User: The target is a thioesterase from Alphaproteobacteria: MSSNAPMDILQAVVLPEWIDYNGHMNVGYYNVAFDKATDGLFDHLDMGLDYVQRENKSFFTLETHVHYVREVLEGTPLRYTVQLLDFDAKRVHAFFQMFHAEEGYLSATSEQMCVHVDLATRRTAAMPDDLYARVEKLGLAHRDLPWPEQAGRGMKIRRRGAAA
The starting design is a 75-residue minibinder: SSLRRRRRFYFRLFFVDEDDSEFPLFVFFSDDDSLEEVEEKLNQLFAKHGNVTEEQREYALSLAEFHLEILREYR

Here is the predicted structure of the unmutated complex.
Amino acid sequence: MSSNAPMDILQAVVLPEWIDYNGHMNVGYYNVAFDKATDGLFDHLDMGLDYVQRENKSFFTLETHVHYVREVLEGTPLRYTVQLLDFDAKRVHAFFQMFHAEEGYLSATSEQMCVHVDLATRRTAAMPDDLYARVEKLGLAHRDLPWPEQAGRGMKIRRRGAAA
Amino acid sequence: SSLRRRRRFYFRLFFVDEDDSEFPLFVFFSDDDSLEEVEEKLNQLFAKHGNVTEEQREYALSLAEFHLEILREYR
């Protein structure tokens, strides 16, 4: 059955130590927080630390794109969601969003591509059938969700008023 | 703030300290780090954490090399 929204995977609060001299959330702490959201997804799919220890297989991040949309202040409640954009036998393409939990606005996004690897053979490898089935179930549940505006974008200077 | 595209990657090392508690260490690097730069980051991290055995250190360095090899293959 298709989902009508991305999955909620983490709630947090902007901590004092996350704030820079200008009163804004430090860029580095966005990544730490998104890493915790990734842990939530990986635990949900049983592809995180327990999986690594049990199977001697892991997921390596190939690429991460972060967009900083709107600032948050110290003490702001945060709500994180994730949707799978795509997947195949070896790879998972996930899109995380960070929202101001009370005001509802989008603050930042993290788009991640990762690949399954076998740590014993030191090669990429297809996911075992049971893991693939869990990834597929979530991916199919999200397949009708629109891609967020930020997903799949390359970086370039966007010129307002260019001959559009 | 300006938009910035960046190939960022990381892996997490879990070490068991002397009371058997897991202690995660985060290693972040980018697609323009050399193998030497990654090794230096890992060595600096290991120097700060007294419970890392030589075997664990060698495994982490090997894992980092493997991760960089995969990144090169996949761009």
What does the site look like?

Reply: It includes a target strand running from F60 to Y68, a helical stretch carrying N31, V32, D35, K36 and D39, and a largely nonpolar patch around F60, L62, V117 and L119. The starting design has no reliable placement on the target. All structures, and all judgments of whether binding rises, falls or holds, are computed rather than measured.

User: What do the binder replacements R5Y, R8V and F26Y do?

Reply: R5 and R8 lie in the binder's first strand and F26 in its second, with no contacts yet assignable. The set is predicted to improve binding and becomes the best design so far. Y26 rests against target V32 and D35 and hydrogen-bonds to D35, while Y5 and V8 find no lasting partner. The added hydroxyl of Y26 may help anchor the binder, though its effect is not isolated.

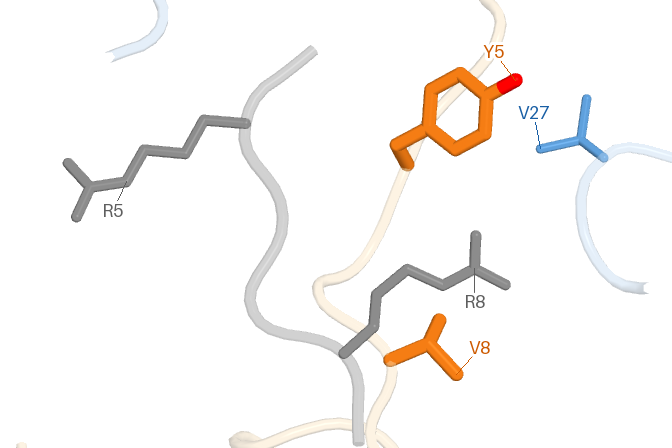
R5Y and R8V near target V27, with the old binder overlaid on the new pose, old side chains gray, new ones orange and target residues blue. Dashes in these pictures mark polar contacts in a single prediction; some don't hold up in repeat predictions, and the text doesn't count them.

User: What about R12K, Y26I, F28I and Y74K?

Reply: On the binder's strands, R12 forms salt bridges with target D35 and D39, Y26 bonds to D35, and Y26 and F28 touch V32. Y74, in its second helix, meets target L62 and E63. Predicted affinity is far lower, and the set is dropped. The variant has no dependable placement, perhaps because isoleucine cannot supply tyrosine's hydrogen bond and lysine bridges carboxylates less readily than arginine.

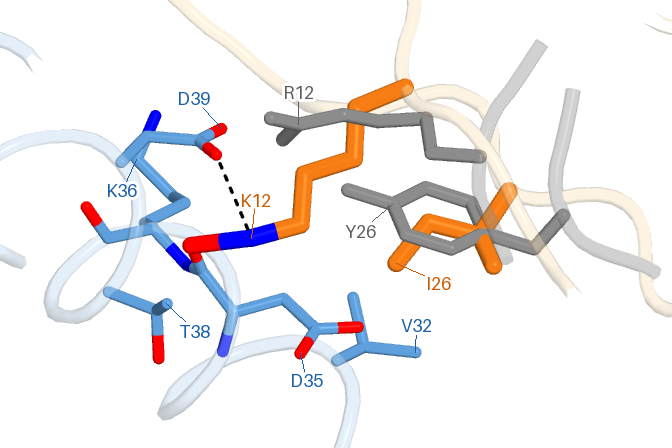
R12K and Y26I with target V32, D35, K36 and D39.

User: And F28Y with F66N?

Reply: Binder F28 touches target V32, while F66, in the second helix, nestles among target F60, V117, L119, R122 and R123. The pair is predicted to impair binding severely and is not kept. No clear binding position emerges. Small, polar asparagine probably suits that nonpolar patch poorly, but F28Y may also contribute.

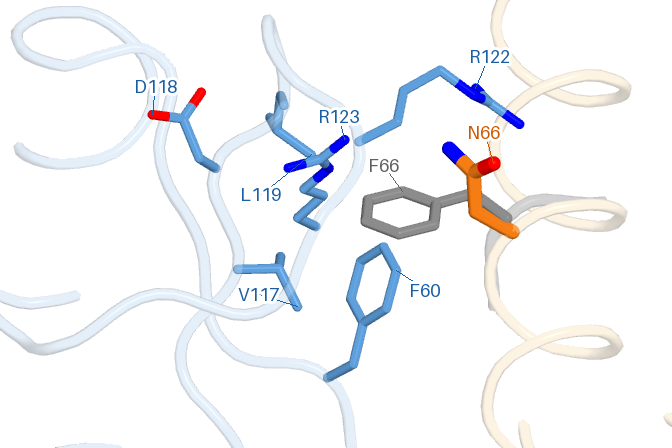
F66N, overlaid on the earlier pose, with target F60, V117, L119 and R122.

User: How does the round with F9H, F28L, F66E and Y74H go?

Reply: Binder F9, in the first strand, and Y74 both lean on target L62, F28 touches V32, and F66 covers the F60 patch. This variant has much lower predicted affinity and is discarded. Its contacts cannot be assigned with confidence. Burying glutamate's charge would plausibly be costly, as would offering target L62 more polar neighbours.

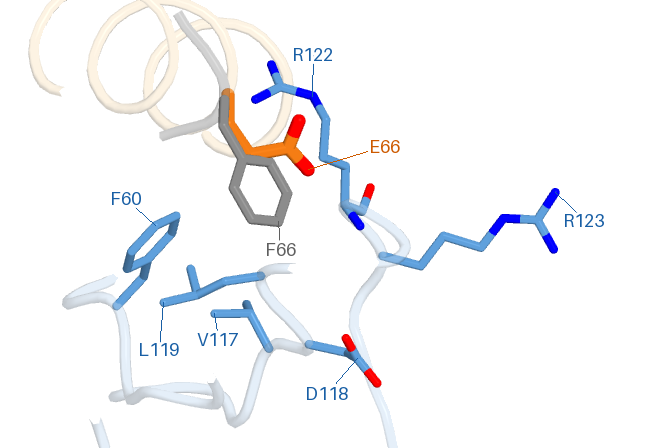
F66E, superimposed on the earlier pose, with target F60, V117, L119 and R122.

User: What happens with Y10N, S62W and I70Y?

Reply: Binder Y10, in the first strand, touches target N31 and hydrogen-bonds to D35. In the second helix, S62 bonds to target R122 and I70 contacts F60. The replacements are predicted to impair binding greatly, so the first round's design stands. The binder again lacks a trustworthy placement. Bulkier helix residues may crowd the target, and asparagine may fall short of D35.

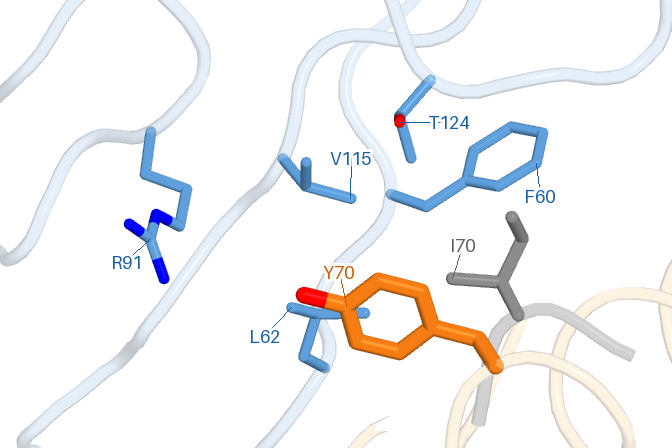
I70Y with target F60, L62, V115 and T124.

User: What about R4K, R6Q, F66M and H67F?

Reply: Binder R4, in a loop, and R6, in the first strand, have no stable partners. F66 occupies the target's F60 patch, and neighbouring H67 touches F60 and bonds to the T61 backbone. Predicted affinity is far higher, making this the best design so far.

The binder shifts. Its K4 and Q6 pair backbone to backbone with target Y68 and V66, respectively, and Q6 also hydrogen-bonds to Y68. Binder Y5 now meets target H65 and H67, and V8 meets N31. M66 retains most of its patch, and F67 lies across target F60, T61 and L62, although Y74 loses its bond to E63. Strand pairing and broader nonpolar packing probably help, but no single replacement can take the credit.

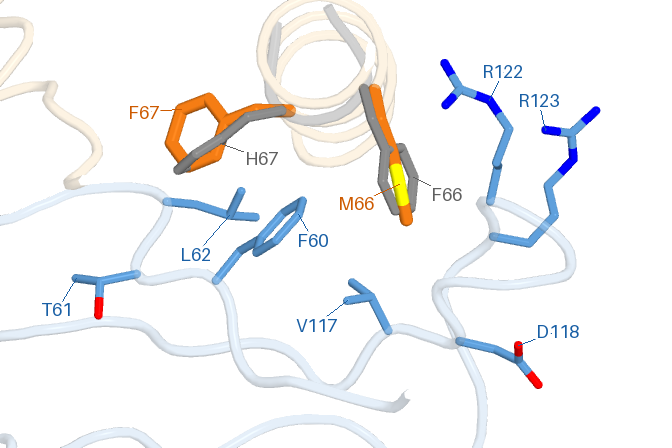
F66M and H67F with target F60, T61, L62, V117 and R122.

User: What does Q6V do alone?

Reply: Binder Q6 bonds to the target's V66 backbone and to Y68. Valine is predicted to impair binding, so glutamine stays. V6 only grazes target T64 and H65, and the bonds from binder Y5 to H65 and V8 to T64 disappear. Valine generally suits strands, but glutamine's long polar side chain may hold this one in alignment.

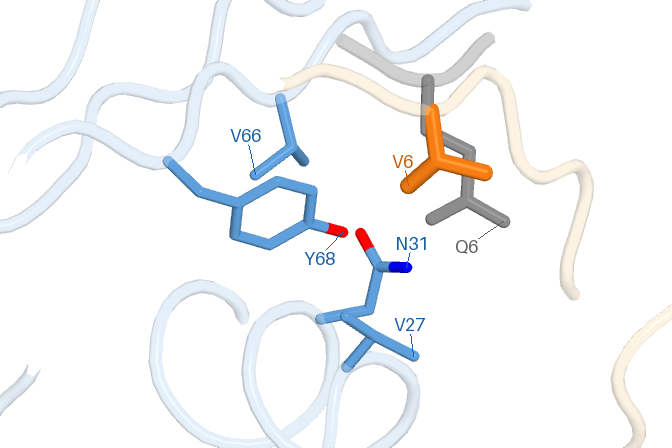
Q6V with target V27, N31, V66 and Y68.

User: And L3N?

Reply: L3 sits in the binder's opening loop without a persistent target contact. Predicted affinity is lower, and leucine is retained. N3 has no lasting partner either, while binder Y74 regains its bond to target E63. These contacts do not explain the decline.

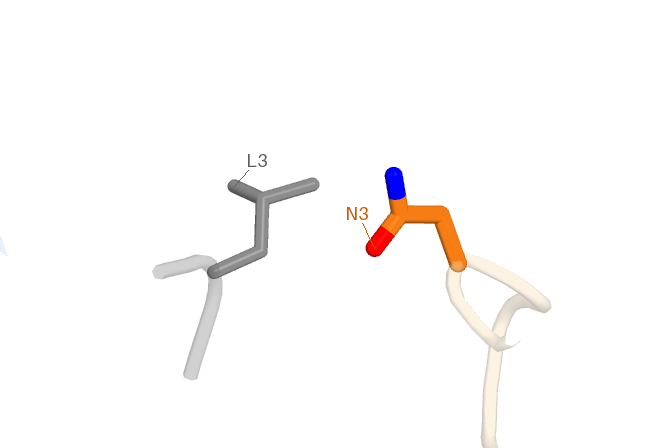
L3N, with the old binder overlaid on the new pose and no target residue near enough to draw.

User: How do N43D and R75L fare?

Reply: Neither N43, in the binder's first helix, nor R75, at its tail, consistently touches the target. Together the replacements are predicted to improve binding, and both are carried forward. D43 makes no steady contact and L75 just brushes target E63. Elsewhere, binder R7 settles against E63, Y74 bonds to it, and L63 meets target F60. The benefit may be indirect, through better seating of other residues.

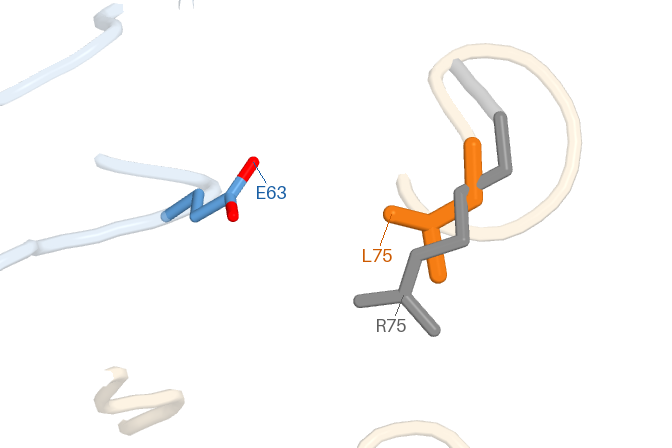
R75L with target E63.

User: What comes of Y26V, M66Q and L71I?

Reply: Binder Y26 engages target V32 and D35, M66 fills the F60 patch, and L71, in the second helix, touches L62. Predicted affinity is far lower, so none is adopted. The variant cannot be placed reliably. Possible causes are the missing tyrosine hydroxyl, a polar amide in the nonpolar patch, and isoleucine's branching near the backbone, which helices favor less.

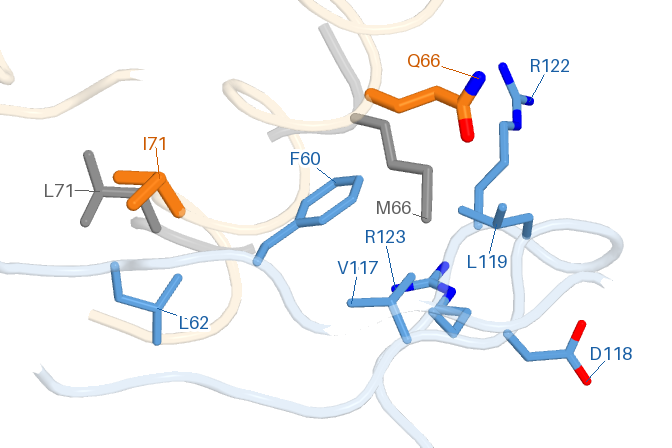
M66Q and L71I with target F60, L62, V117, L119 and R122.

User: And Q44K?

Reply: Q44, in the binder's first helix, has no regular target partner. Predicted affinity is essentially unchanged, and the best design so far keeps glutamine. K44 also lacks a partner, which probably explains why the added charge matters little.

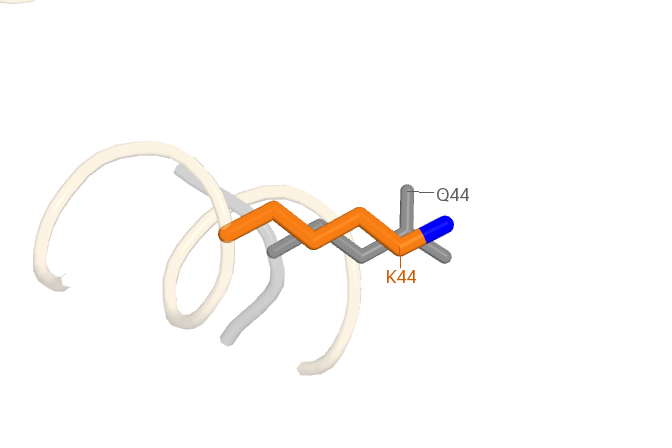
Q44K, with no target residue close enough to show.

User: What does Q6N do?

Reply: Binder Q6 pairs with the target's V66 backbone, and both touches and hydrogen-bonds to Y68. Asparagine is predicted to impair binding sharply and is rejected. N6 holds no stable contact, binder K4 loses its backbone bond to target Y68, and Y5 lets go of H65. Asparagine keeps the amide but is one carbon shorter, so, taken with valine, it suggests that reach matters here.

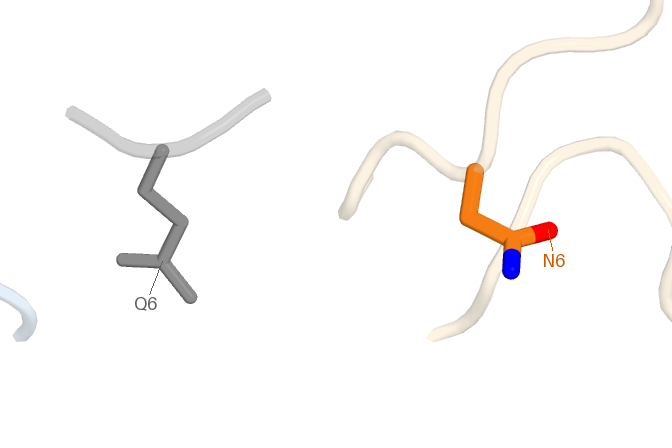
Q6N, with the old binder superimposed on the new pose and no target residue within drawing range.

User: What about R12Y?

Reply: Binder R12 forms salt bridges with target D35 and D39. With tyrosine, predicted affinity is much lower, so arginine remains. No convincing bound arrangement survives. Because this replacement comes alone, it is more direct evidence that arginine matters, probably by matching those acidic residues.

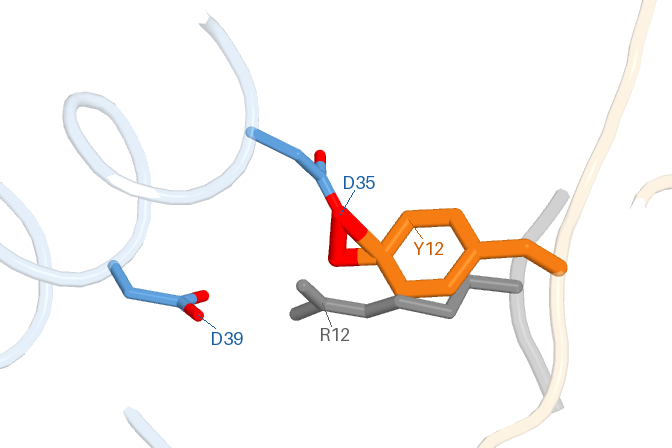
R12Y with target D35 and D39.

User: And P24E?

Reply: P24, in the binder's second strand, makes no sustained target contact. Glutamate is predicted to improve binding and joins the best design so far. E24 forms a salt bridge with target K36. Binder R12 now sits near that like-charged lysine and loses its packing against D35, while Y10 leaves target N31. The new charge pair probably outweighs these costs, and removing proline may also steady the strand.

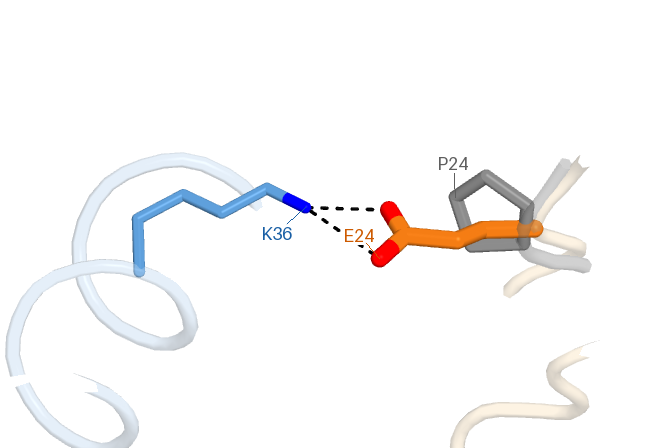
P24E with target K36.

User: How does the round with F67D and E69K turn out?

Reply: In the binder's second helix, F67 spans target F60, T61 and L62, while E69 only skims R123. The pair is predicted to impair binding heavily and is set aside. D67 touches only F60, and K69 has no steady partner. Binder R12 gains other contacts with target D35 but loses that salt bridge. Trading an aromatic ring for a charge on nonpolar surface is the likely problem, though E69K may share the blame.

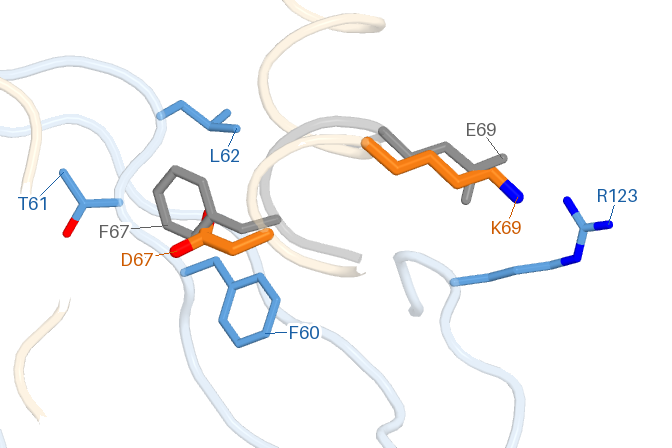
F67D and E69K with target F60, T61, L62 and R123.

User: What about F11L and L35A?

Reply: Neither F11, in the binder's first strand, nor L35, in its first helix, has a lasting target contact. Predicted affinity is far lower, and neither replacement is kept. L11 reaches target F60, but binder K4 loses its backbone bond to Y68, Q6 its packing there, and F28 its contact with N31. Smaller side chains may loosen the binder's own core, though the contacts cannot establish that.

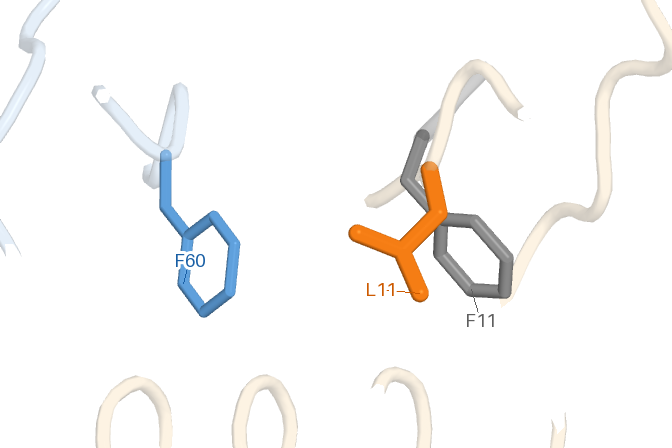
F11L with target F60.

User: Which design is best overall, and what does this target want?

Reply: The best carries R4K, R5Y, R6Q, R8V, P24E, F26Y, N43D, F66M, H67F and R75L. Its predicted affinity is far higher than the start's, and its interface is confidently modelled. Its sequence is: SSLKYQRVFYFRLFFVDEDDSEFELYVFFSDDDSLEEVEEKLDQLFAKHGNVTEEQREYALSLAEMFLEILREYL

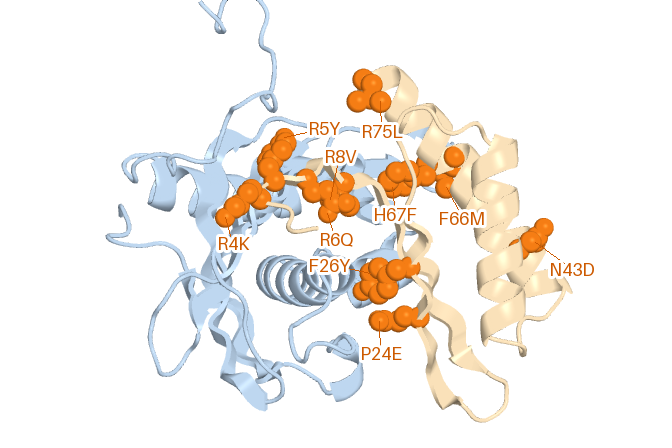
The whole final complex, with the target pale blue, the binder pale orange and side chains that differ from the start as orange spheres.

The predictions favor a binder strand that pairs with the target's, here through the backbones of K4, Q6 and V8 against target Y68, V66 and T64. Position 6 does best with glutamine, which reaches Y68. Alongside, binder L3 ends up against target V27 and Y68, Y5 bonds to H65, and R7 pairs with E63.

Against the target's helical stretch, they favor complementary charges and hydroxyls: arginine at binder position 12 for D35 and D39, glutamate at 24 for K36, and tyrosines at 10 and 26 for D35.

Over target F60 and L62, they favor a hydrophobic helix face made of binder L63, M66, F67, I70, L71 and Y74, edged by small, polar S62 bonding to target R122.

They argue against shortening binder Q6 or replacing L3 or R12. On evidence from combined replacements only, they also disfavor polar or charged residues at 66 and 67, losing the tyrosine at 26, extra bulk at 62 and 70, and trimming F11 and L35.